# Designing a nanobody against a NusG-like domain

The target is a NusG-like N-terminal domain-containing protein from a termite gut metagenome.

Target sequence: MAIQQEFWFITHTESKRELYIGGLLEELNVIHYLPTYIVARQTRNEQYKRIKVPTVNNLLFIKATEENFLALVKNKSYNLCYIKDPDTDLPLTVPDKQMNAFMYLLNRSSRKALILPENNVTKGDNVRITGGDFFGMEEEAVQIGGKTYLTARIPKLFIAGIEISEDHLERLG

Starting nanobody, numbered sequentially like the target: EVQLVESGGGLVQAGESLRLSCAASGSILRFFYMGWYRQPPGKQREGVAAIIGEDSISYAESVKGRFAISKANAKNTVYLQMNSLRPEDTAVYYCKVNQLAADYWGQGTQVTVSS

Modelled complex:
């Protein structure tokens, strides 16, 4: 079988099925990303358990060839809807560089990322991270509510942000 | 599963050079992040140098001009050339790589710079 180029696609799942669909994709050996964070939840016995919850409800990223991706979406048992690129009416894709930066940013924080629609965020400064867990990243930093966030942008969709210290960034000229 | 093997550490005198290597096995996919951290005695771990993507390179200010990071994609290996070493460069050096959403760390290699 000829190997075609793979792309990162974005889907909406049904409410509260993100983890379930992620598990099915894992069994199928389909590369995917479901951003999650950890919350402590008190049980009935007043014990705490740490559980994973989706960072963005209903959202699941899938890396596949276009053919294989469309086959997944057509499978009604998964009930997935892909997000369209508004300029091309084809499935929206995320370039590998931006997707890798997004995953790198979110994977290093157990805290919930700030997620905002792209056009709700004033453009910030380009920065290089000089310390901490994000050392070496070059991304946009924005000010929101007096706090500084290192961001990763998913074009035409949203910005994800993690709060960082001003001590750990260098603004690029 | 990705496994990392660091090498090249040791004891040297100030002003000398060392070359660290970190070879990754267990995957043939390229890494988004390949880099080096260090932990000086009694201090927190800090970033030293990183290659992000194919050609974006960052250095800590304290090592700029003295250290050079490079990679050999065919060998899945990242290198750190450390020139003009100073006693304050003494630390355990760790390599770190990232593939998809997973981070992998080496076990560390000691670099000791005597005056």
């Amino acid at each position: 079988m000829a190997i075609q180029q793979e792309f990162w696609f974005i889907t909406h799942t049904e409410s509260k099925r993100e983890l379930y669909i992620g598990g099915l994709l894992e069994e199928l050996n389909v590369i995917h990303y479901l951003p999650t964070y950890i919350v402590a939840r008190q049980t009935r016995n007043e014990q705490y358990k740490r559980i994973k919850v989706p960072t963005v409800n209903n959202l699941l990223f899938i890396k596949a060839t276009e053919e294989n991706f469309l086959a997944l979406v057509k499978n009604k048992s998964y009930n997935l809807c892909y997000i369209k690129d508004p300029d091309t009416d084809l499935p929206l894709t995320v370039p590998d560089k931006q997707m890798n930066a997004f995953m790198y940013l979110l994977n290093r924080s157990s805290r919930k990322a700030l997620i905002l629609p792209e056009n709700n965020v004033t453009k910030g400064d380009n920065v290089r991270i000089t310390g901490g867990d994000f050392f070496g990243m070059e991304e946009e930093a924005v000010q929101i509510g007096g706090k500084t966030y290192l961001t990763a942008r998913i074009p035409k969709l949203f910005i994800a942000g993690i709060e960082i210290s001003e001590d750990h960034l260098e603004r690029l000229g | 599963e990705v496994q990392l093997v660091e090498s090249g550490g040791g004891l040297v005198q100030a002003g000398e050079s060392l070359r660290l290597s970190c070879a990754a096995s267990g995957s043939i996919l390229r890494f988004f992040y390949m880099g080096w951290y260090r932990q000086p005695p009694g201090k927190q771990r800090e970033g030293v140098a990183a290659i992000i993507g194919e050609d974006s390179i960052s250095y800590a200010e304290s090592v700029k001009g003295r250290f050079a990071i490079s990679k050999a994609n065919a060998k899945n290996t990242v290198y750190l050339q450390m020139n003009s070493l100073r006693p304050e460069d003494t630390a355990v050096y760790y390599c770190k790589v990232n593939q998809l959403a997973a981070d992998y760390w080496g076990q560390g290699t000691q670099v000791t710079v005597s005056s």

All structures and binding outcomes here are computed, not measured.

## Y33W

What happens when the binder's Y33, in CDR1, becomes tryptophan?

Result: Predicted binding is about the same. Like tyrosine, tryptophan lies against target Y104 and hydrogen-bonds to the target's F135 backbone. It adds a hydrogen bond to Y104, but binder A50 loses contact with F135. The starting sequence remains the working design.

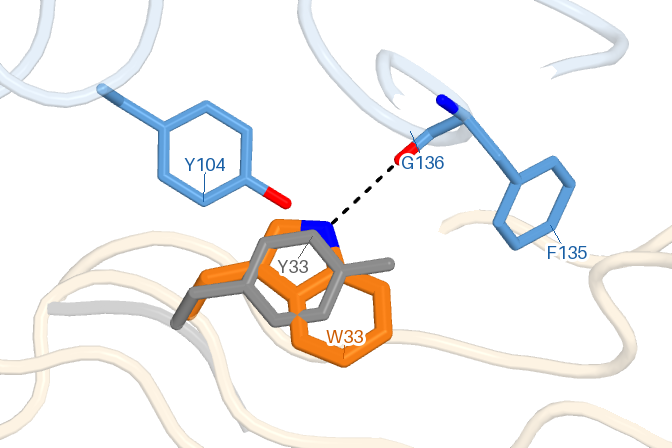
Y33W near target Y104 and F135, with the old side chain gray, the new one orange and target residues blue. Each close-up shows one of several predicted models, with close polar atoms joined by dashes; the text counts only contacts that most of the models share.

## F32Y

How does a hydroxyl on the neighboring CDR1 ring fare?

Result: The mutant is predicted to bind better and becomes the working design. The ring stays against target N100 and Y104 but leaves A101, while binder S58 gains contact with target R128. The hydroxyl shows no hydrogen bond, so the contacts do not clearly explain the gain.

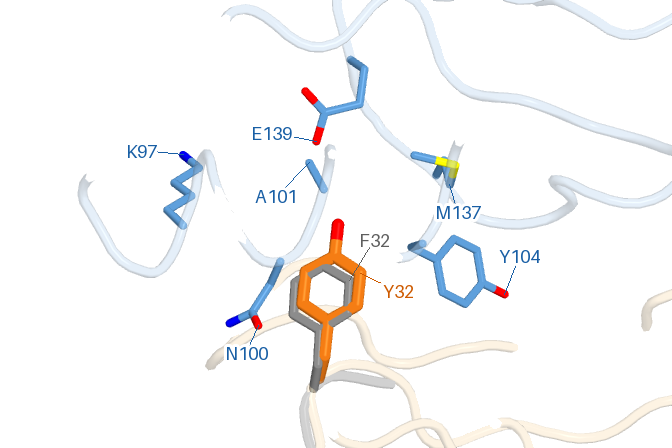
F32Y beside target N100, A101 and Y104.

## Y33H and Y59I

What about histidine at binder position 33, with isoleucine at 59 in CDR2?

Result: Predicted binding hardly changes, and neither swap is kept. Histidine preserves tyrosine's contacts and adds a hydrogen bond to target Y104, suggesting that a smaller polar ring can serve here. Y59 only grazed target F135, and isoleucine makes no lasting contact.

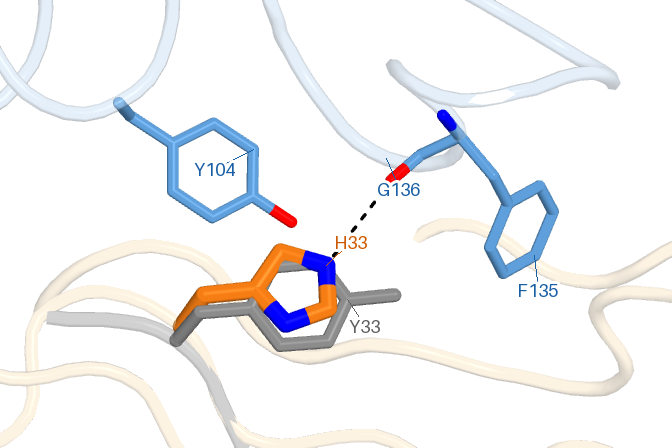
Y33H beside target Y104 and F135.

## Y33F and K96R

Suppose binder Y33 becomes phenylalanine and K96, in CDR3, becomes arginine?

Result: This mutant is predicted to bind far worse and is dropped. It cannot be placed reliably on the target. Phenylalanine lacks a side-chain donor for the target's F135 backbone. Arginine puts a bulkier positive group where lysine hydrogen-bonded to target Y104, close to the positive R108. Either swap could be responsible.

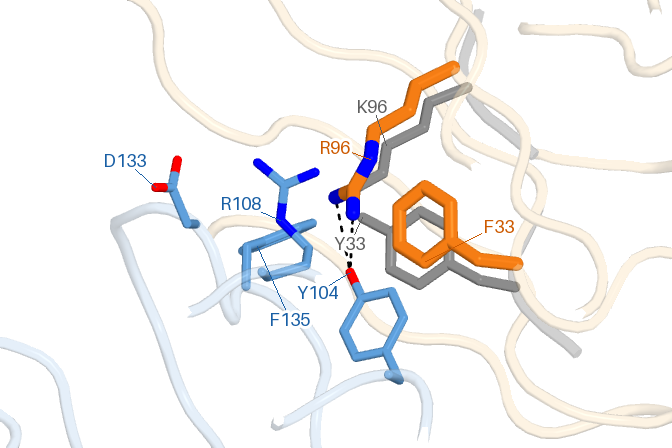
Y33F and K96R near target Y104, R108 and F135.

## D103Q

What if the binder's D103, in CDR3, becomes neutral glutamine?

Result: Binding is predicted to be far worse, so aspartate stays. Its salt bridge with target R108 gives way to a hydrogen bond and packing, and binder S58 loses its hold on target R128. The charge probably matters, perhaps also by offsetting binder K96 near R108.

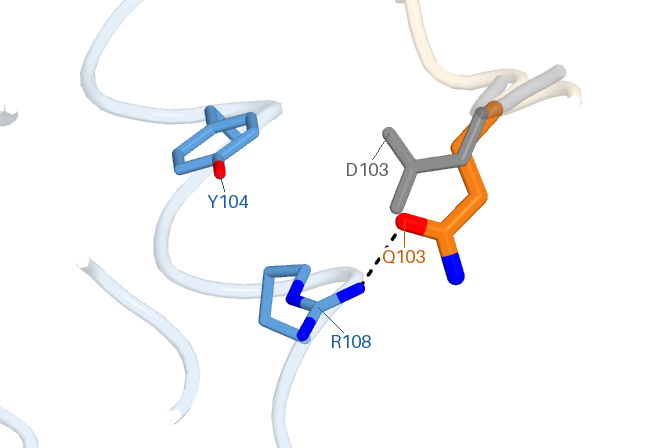
D103Q beside target Y104 and R108.

## Y33D and L100S

How do aspartate at binder position 33 and serine at 100, in CDR3, fare together?

Result: The pair is predicted to bind far worse and is discarded. No dependable binding arrangement emerges. Small polar side chains replace both the ring against target Y104 and the leucine against target I31. Lost hydrophobic contact is a plausible cause, though the two effects cannot be separated.

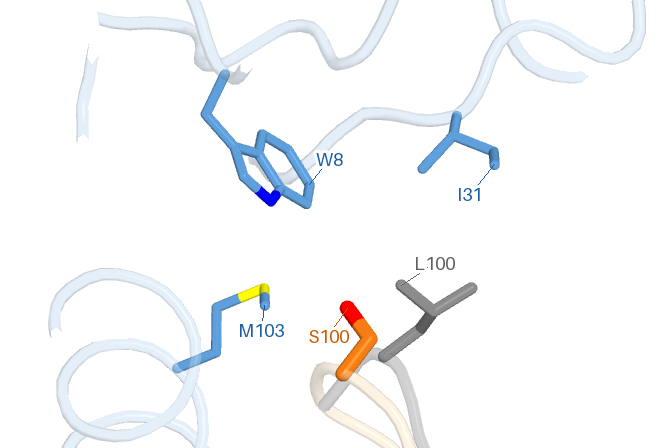
L100S, overlaid on the earlier design's pose, near target W8, I31 and M103.

## S58L

What does leucine do in place of the binder's S58, in CDR2?

Result: The mutant is predicted to bind far worse, and serine stays. Serine fits against target R128 and G136, hydrogen-bonding to the arginine and the glycine's backbone. With leucine, the complex is too uncertain to read. Its side chain cannot hydrogen-bond and may be too large.

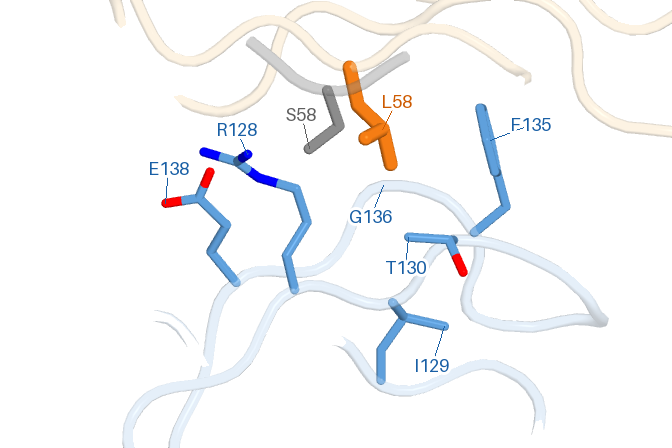
S58L near target R128, G136 and E138.

## S56G and Y59A

What follows from trimming two of the binder's CDR2 side chains, S56 and Y59?

Result: Predicted binding stays about level, and the working design is unchanged. Glycine gives up serine's faint contact with target E138, alanine brushes target F135 as tyrosine did, and binder A50 slips off F135. Both trimmed side chains appear peripheral in this design.

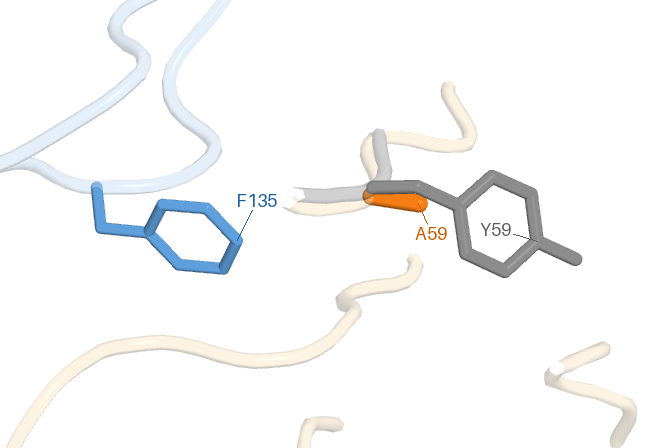
Y59A beside target F135.

## S58P

And what about proline at binder position 58?

Result: It is predicted to bind worse and is set aside. Proline still touches target G136 but loses both of serine's hydrogen bonds, while binder Y33 and A50 lose their contacts with target F135. Together with leucine, this suggests that the position needs a small hydrogen-bonding residue.

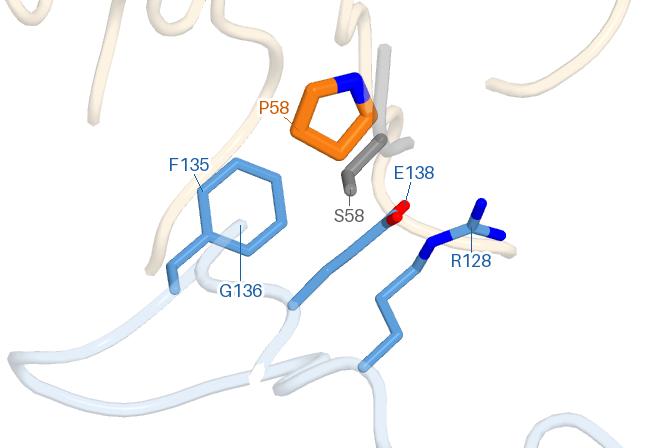
S58P near target R128, F135 and G136.

## Y32L

What happens when leucine replaces the binder's Y32?

Result: The prediction is for far worse binding, so tyrosine remains. Its ring rested against target N100 and Y104, whereas the mutant has no trustworthy placement. Since phenylalanine also made those contacts, a flat aromatic face probably suits this helix better than a branched chain.

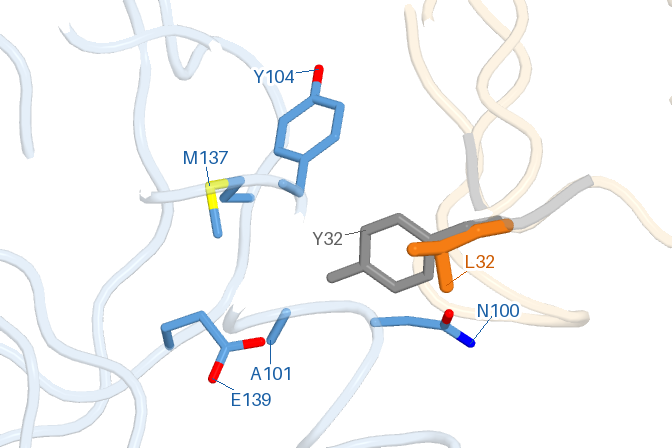
Y32L, overlaid on the earlier design's pose, near target N100, A101 and Y104.

## Y33W and A101G

How does tryptophan at binder position 33 fare with glycine at 101, in CDR3?

Result: This mutant is predicted to bind better, and both swaps enter the working design. W33 keeps tyrosine's contacts. Glycine retains the backbone hydrogen bond to target N107 but sheds alanine's packing against the target's Y33, M103 and N107.

Elsewhere, binder Y32 reaches target A101, binder L100 reaches target W8, and framework Y37 hydrogen-bonds to the target's G132 backbone, though binder S58 leaves R128. Glycine may let the loop settle differently. Y33W alone was neutral on an earlier design, but A101G is never tested alone, so credit stays with the pair.

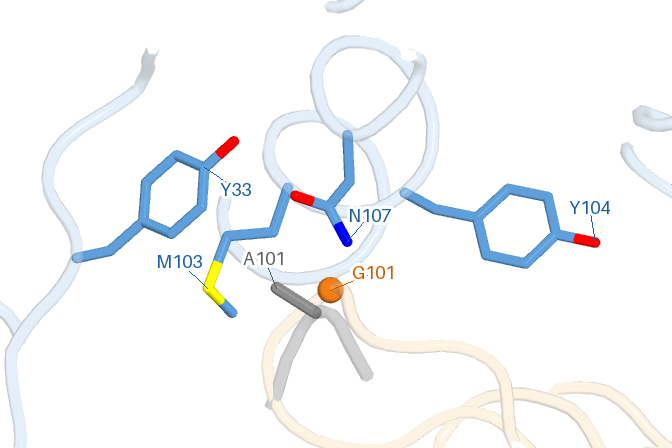
A101G near the target's Y33, M103, Y104 and N107.

## I52V

What comes of shortening the binder's I52, in CDR2, by one carbon?

Result: Valine is predicted to bind better and joins the working design. Both residues sit against target G136, so the contacts offer no explanation. A shorter side chain may simply fit this stretch of backbone more comfortably.

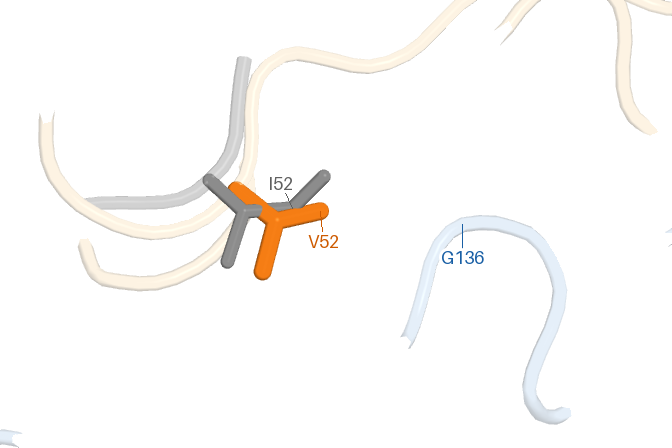
I52V beside target G136.

## N98Q

What if the binder's N98, in CDR3, grows by one carbon?

Result: Glutamine is predicted to bind worse and is not kept. It touches target Y104 just as asparagine does, leaving the decline unexplained, although the extra length could be awkward here.

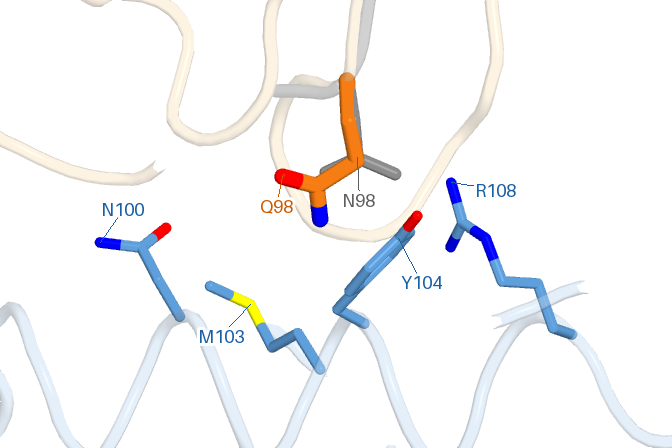
N98Q near target M103 and Y104.

## N98W

How does a large aromatic residue fare at that same position?

Result: This mutant is also predicted to bind worse, so asparagine stays. Tryptophan spreads over target N100, M103 and Y104 and hydrogen-bonds to N107, while binder W33 and S58 gain contacts too. More contacts need not mean a better design. Both replacements are larger than asparagine, hinting at limited room.

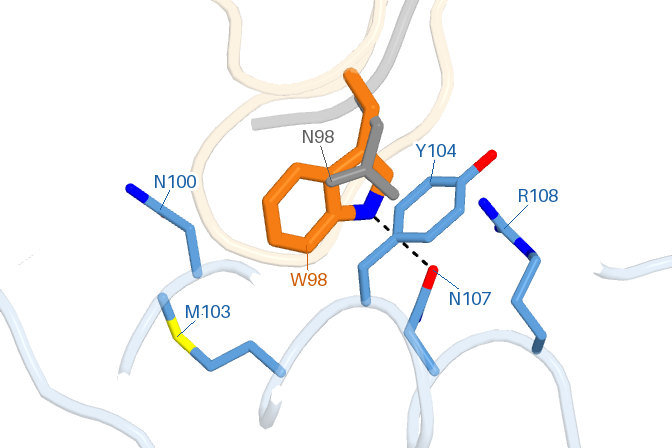
N98W among target N100, M103, Y104 and N107.

## A50T and L100F

What about enlarging the binder's A50, in CDR2, to threonine and L100 to phenylalanine?

Result: The pair is predicted to bind far worse and is left behind. Its position on the target cannot be resolved with confidence. Alanine sat against target F135, and leucine among target W8, I31 and M103. Either larger side chain might crowd its site.

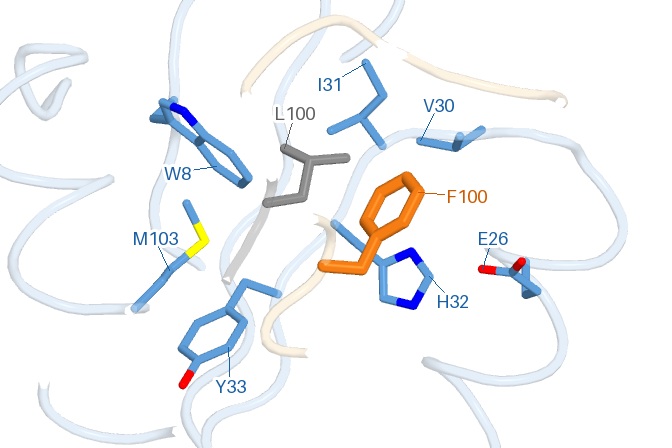
L100F near target W8, I31 and M103.

## What this target wants

The best design carries F32Y, Y33W, I52V and A101G. It is predicted to bind far better than the start, with a confidently modelled interface.

Final sequence: EVQLVESGGGLVQAGESLRLSCAASGSILRFYWMGWYRQPPGKQREGVAAIVGEDSISYAESVKGRFAISKANAKNTVYLQMNSLRPEDTAVYYCKVNQLGADYWGQGTQVTVSS

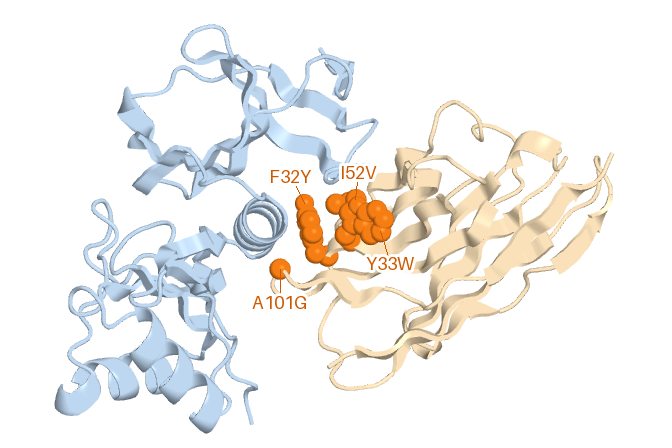
The whole final complex, with the target pale blue, the binder pale orange and side chains that differ from the start as orange spheres.

The predictions favor surrounding target Y104 with binder residues 32, 33, 96 and 98. That means an aromatic ring at 32, preferably tyrosine, a ring able to donate a hydrogen bond to the target's F135 backbone at 33, and a compact asparagine at 98. Lysine at 96 hydrogen-bonds to Y104, though it is never varied alone.

In CDR3, they also favor a negative charge at 103 opposite target R108, and glycine at 101 when paired with W33. The best design keeps L100 against the target's hydrophobic W8, I31 and M103. In CDR2, small residues are favored near target R128, F135 and G136: valine at 52, serine at 58 and, less certainly, alanine at 50. Binder positions 56 and 59 appear tolerant.

The predictions argue against removing the ring at 32, neutralizing 103, putting leucine or proline at 58, or enlarging 98, even when doing so adds contacts.